# Tuning a minibinder against an HTH cro/C1-type protein

The chemical problem at this site was to cover exposed aromatic rings on a surface also rich in aspartate and glutamate. Rings suit nonpolar partners, while carboxylates need water, hydrogen bonds or a countercharge. The site belongs to an HTH cro/C1-type domain-containing protein, of which the sequence below may be just one domain.

Target: MTEQFSRWDSAEYLKTEEDMANYLDACMEEAGDDPAFIAKALGTIARARGMTQVARDAGLSRESLYRALSGEGNPEFGTILKVVKALGLKLHAST

Starting minibinder (87 residues): EDAEIVSLKKAKDDKKIGNKILNAIKEFAKKGDFKKLLIYLDAQEGNFTKEIAKEIIKILKENADKFSPKVQAVLYNIRISLAKKLQ

All structures and binding outcomes here were computed, with no affinity measurements behind them. Every swap names a binder residue, and each mutant was built on and compared with the current lead, initially the starting design.

## V71W

V71, on binder helix 4, only grazed target A26 and E29. With V71W, the design ranked far worse. No reliable pose emerged, perhaps because the indole was too large for this spot.

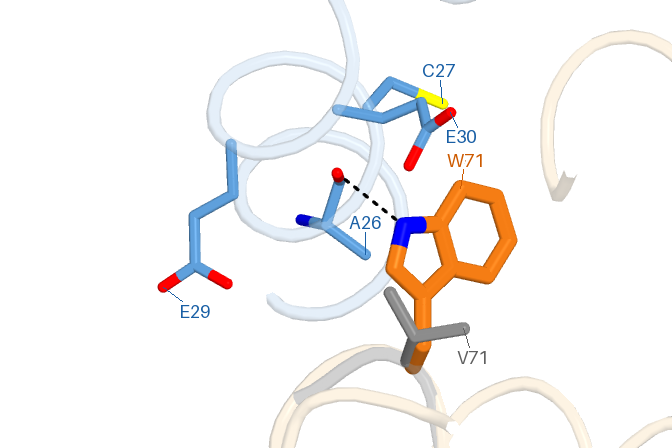
V71W near target A26, C27, E29 and E30, with the old side chain gray, the new one orange and target residues blue. In every panel, a dashed line is a polar contact in that particular model; the text counts only contacts that most of the models share.

## V71A

V71A shortened the same valine beside target A26 and E29. The ranking was essentially unchanged. Alanine brushed target A26 and E30, suggesting that this position needed to stay compact but contributed little packing.

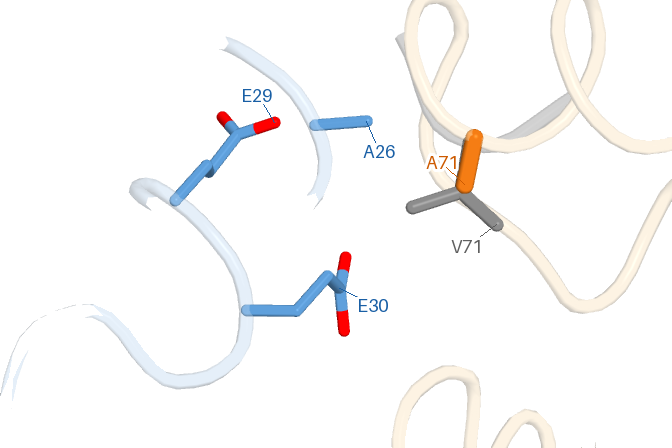
V71A near target A26, E29 and E30.

## K70E

K70E reversed the charge of a helix 4 lysine that lay against target A26. Predicted affinity fell. The glutamate sat close to target E29, and binder S68 lost its hydrogen bond to that residue. Repulsion between the carboxylates was the likely cause.

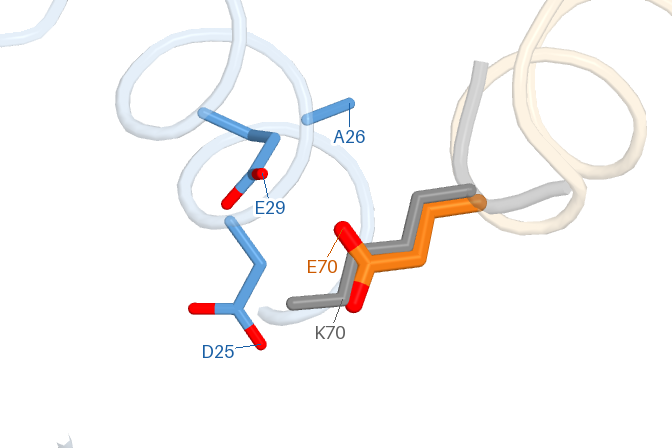
K70E near target D25, A26 and E29.

## F34N

F34N replaced a helix 2 ring that covered target A26, C27 and E30. The calculation strongly disfavored it. Asparagine touched only target E30, with a hydrogen bond, and binder L38 came away from target Y23. Even with new contacts from binder D42 to target T44 and R47, polar bonding apparently could not replace the ring's broad surface.

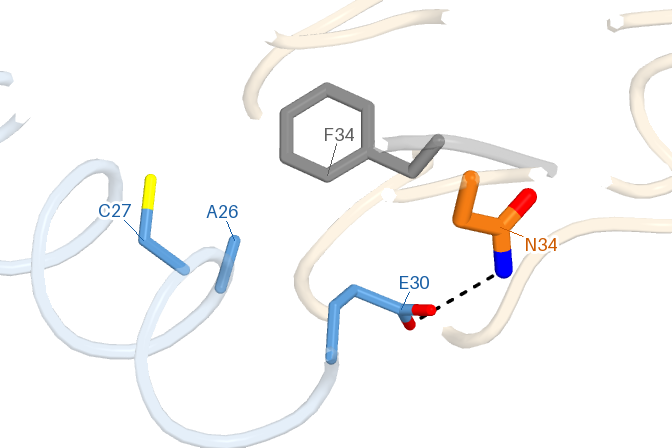
F34N near target A26, C27 and E30.

## K35F

Binder K35, also on helix 2, rested on target E30 and F37 and formed a salt bridge with target D34. K35F was predicted to weaken binding greatly. Phenylalanine kept only the contact with target F37, and binder F34 lost target C27. A rigid ring may have fitted poorly between the acidic residues.

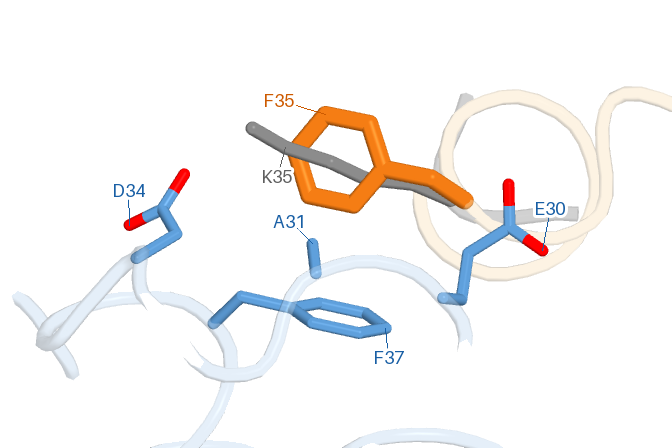
K35F near target E30, A31, D34 and F37.

## N47R

In a binder loop, N47 hydrogen-bonded to target Q4 and the backbone of target F5 and R7, and touched target F5 and S6. N47R left predicted affinity about level. Arginine merely skimmed target Q4, so the original network was probably dispensable, perhaps because water could satisfy the same groups.

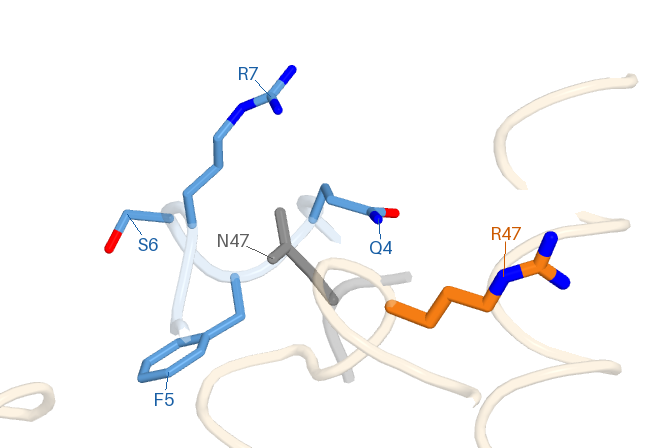
N47R near target Q4, F5, S6 and R7.

## F34I

F34I put an aliphatic side chain in place of the ring on target A26, C27 and E30. This mutant ranked far worse and gave no dependable pose. Taken with F34N, that suggested the patch needed phenylalanine's reach or flat shape as well as its hydrophobicity.

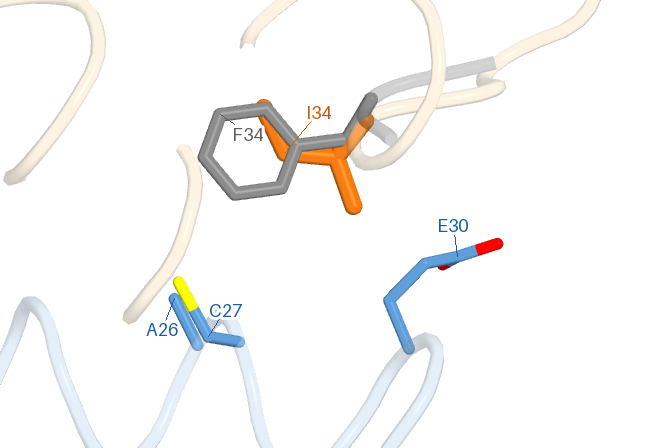
F34I near target A26, C27 and E30.

## K35N

K35N put a short amide where lysine had met target E30, D34 and F37. Predicted affinity decreased. Of those partners, asparagine retained only F37, while binder F34 lost target A26 and C27. An amide may have been a poor match for the target's ring.

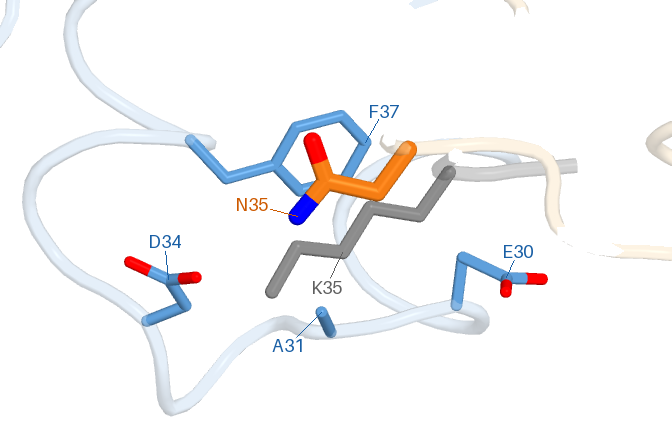
K35N near target E30, A31, D34 and F37.

## K35V

K35V exchanged that lysine, with its contacts to target E30, D34 and F37, for a small hydrophobe. The calculation showed no real preference. Valine also kept only target F37, and binder F34 again lost target A26 and C27, so those losses alone could not explain the other swaps here. Lysine and valine may both have offered an aliphatic surface that fitted.

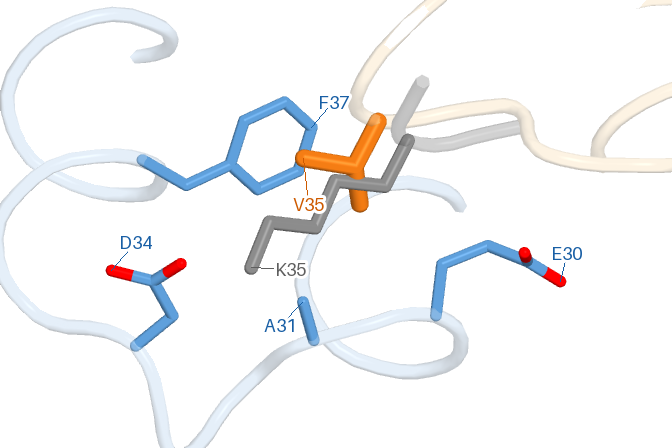
K35V near target E30, A31, D34 and F37.

## L38F+I39E+L41I

On helix 2, L38 contacted target Y23 and F37, I39 had no consistent partner, and L41 touched target W8. The triple swap ranked worse. F38 reached target S10, Y13 and Y23, E39 touched target F37 and paired with target K40, and I41 stayed on target W8. However, binder F34 lost target A26 and C27, binder F48 lost target W8, and binder D42 approached the like-charged target D9. The helix may have shifted, but no single swap could be blamed.

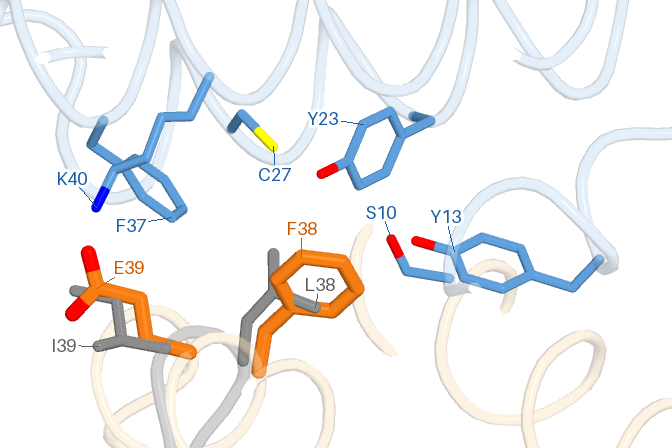
L38F and I39E near target S10, Y13, Y23, C27, F37 and K40.

## T49P

T49P put proline at a loop position that had leaned on target T2. Predicted affinity hardly moved. Proline lightly touched target E3, Q4 and F5, suggesting that the loop tolerated stiffening and did not depend on the threonine contact.

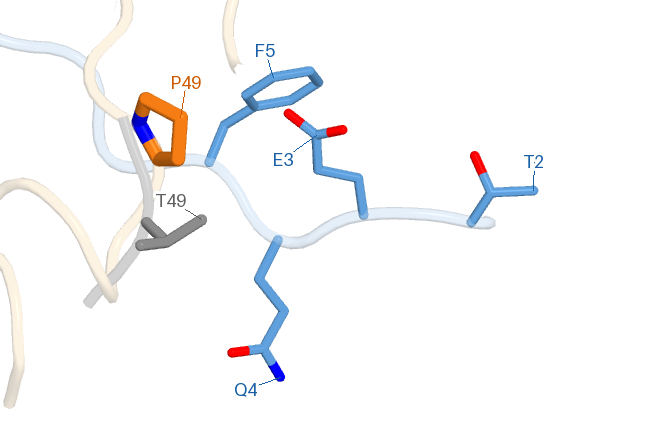
T49P near target T2, E3, Q4 and F5.

## K85R

K85, on helix 4, lay on target F5, hydrogen-bonded to target S6 and made a salt bridge with target E12. K85R ranked about the same. Arginine kept target F5 and the salt bridge, trading the hydrogen bond for contact with target W8, apparently an even exchange.

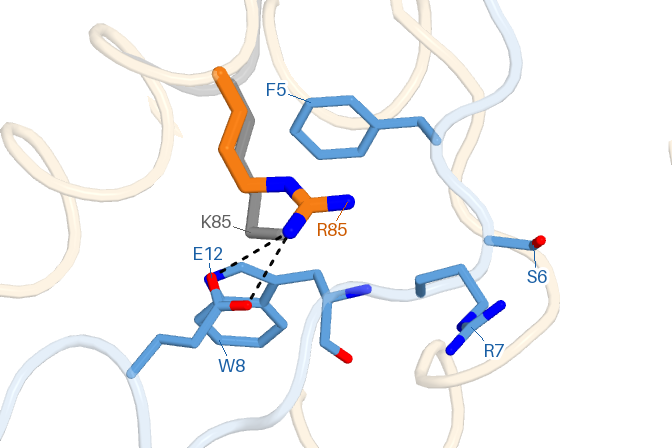
K85R near target F5, S6, R7, W8 and E12.

## N77K+L82F+K85H

All three swaps lay on helix 4. N77 touched target Y13 and hydrogen-bonded to target D19, L82 covered target F5 and W8, and K85 met target F5, S6 and E12. Predicted affinity rose, and this mutant became the current lead.

K77 stayed on target Y13 and formed a salt bridge with target D19. F82 lay against target F5 and W8, as did H85, which also touched target S6 and hydrogen-bonded to target E12. The backbones of binder F34 and K35 gained hydrogen bonds to target E30. Charge pairing and ring packing were both plausible contributors, but none of these swaps was tested alone.

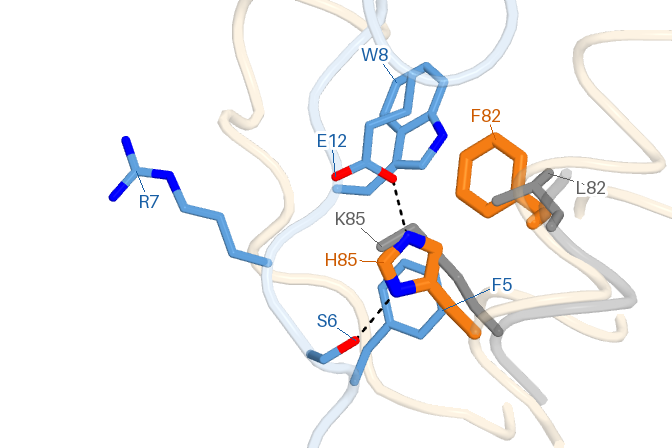
K85H and L82F near target F5, S6, R7, W8 and E12.

## D14R+F48E+T49K

D14, on helix 1, had no regular partner. In the loop, F48 packed against target F5 and W8 and shared a backbone hydrogen bond with that F5, while T49 touched target T2. Together, the swaps were heavily disfavored by the calculation, and no credible pose was found. Replacing a ring with a carboxylate beside the target's aromatics was a plausible cause, though the other swaps could have contributed.

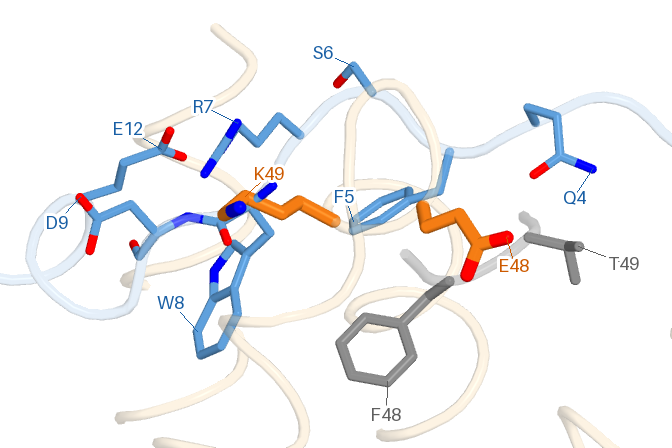
T49K and F48E, overlaid on the earlier design's pose, near target Q4, F5, S6, R7, W8, D9 and E12.

## A73K

A73K lengthened a helix 4 residue with no lasting target contact. The swap was predicted to strengthen binding and was carried into the current lead. Lysine only brushed target N22. Farther away, binder D14 and T49 settled against target F5, and binder F48 gained a backbone hydrogen bond to target S6, while some nearby contacts disappeared. The contacts gave no clear explanation, although added positive charge may have suited the acidic surface.

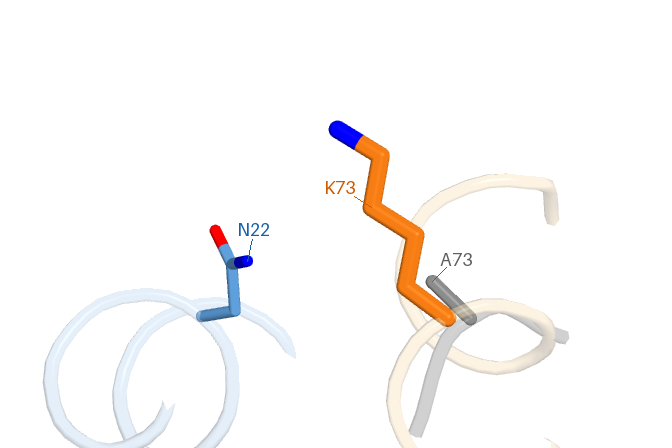
A73K near target N22.

## E4Y

E4, on helix 1, made no steady contact with the target. E4Y ranked worse. Tyrosine found no partner either, while binder D14 lost target F5 and binder F34 picked up target C27. These contacts did not explain the drop.

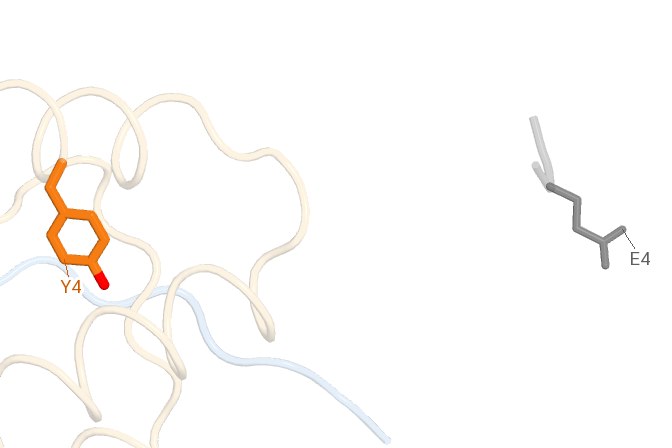
E4Y, with the old binder overlaid on the new pose and no target residue close enough to draw.

## D42E

D42E added a methylene to a helix 2 aspartate that hydrogen-bonded to target S10. Predicted affinity stayed much the same. Glutamate rested against that serine without the hydrogen bond, suggesting that the bond was not critical.

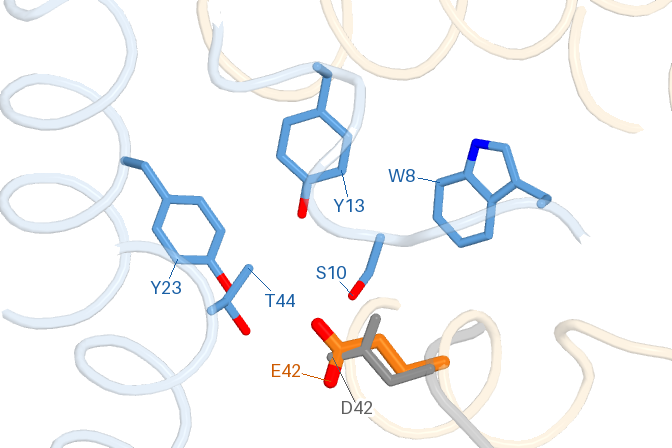
D42E near target W8, S10, Y13, Y23 and T44.

## The final design

The best design carried A73K+N77K+L82F+K85H. It ranked better than the start and had a confidently predicted interface.

Final sequence: EDAEIVSLKKAKDDKKIGNKILNAIKEFAKKGDFKKLLIYLDAQEGNFTKEIAKEIIKILKENADKFSPKVQKVLYKIRISFAKHLQ

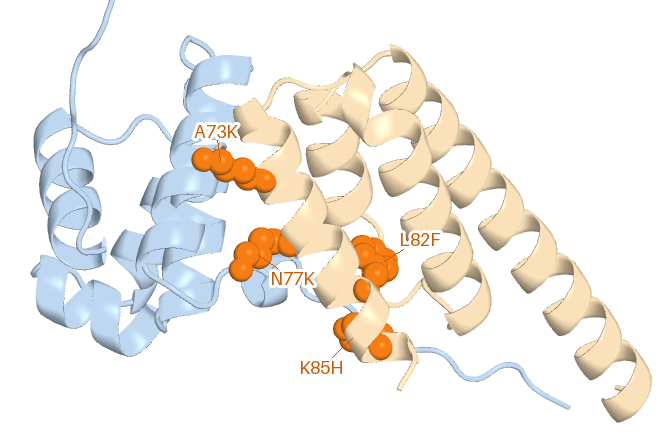
The final complex, with the target pale blue, the binder pale orange and side chains that differ from the start as orange spheres.

## What this target wants from a binder

The predictions favored nonpolar coverage with suitable charges around it. On helix 2, binder position 34 needed its phenylalanine over target A26 and E30, and position 35 accepted lysine or valine against target F37. Binder L38, I39 and V74 covered target Y23 and F37, while L41, F48, I78 and F82 covered target W8 and Y13, although these were not tested individually.

On helix 4, the calculation favored K73 and, as a group, K77 opposite target D19 with F82 and H85 near target W8. Binder positions 42, 47 and 49 tolerated the single swaps tried.

The predictions argued against tryptophan at binder position 71, an acid at 70 beside target E29, asparagine or isoleucine at 34, phenylalanine or asparagine at 35, and tyrosine at 4. They also disfavored the combinations containing L38F and F48E.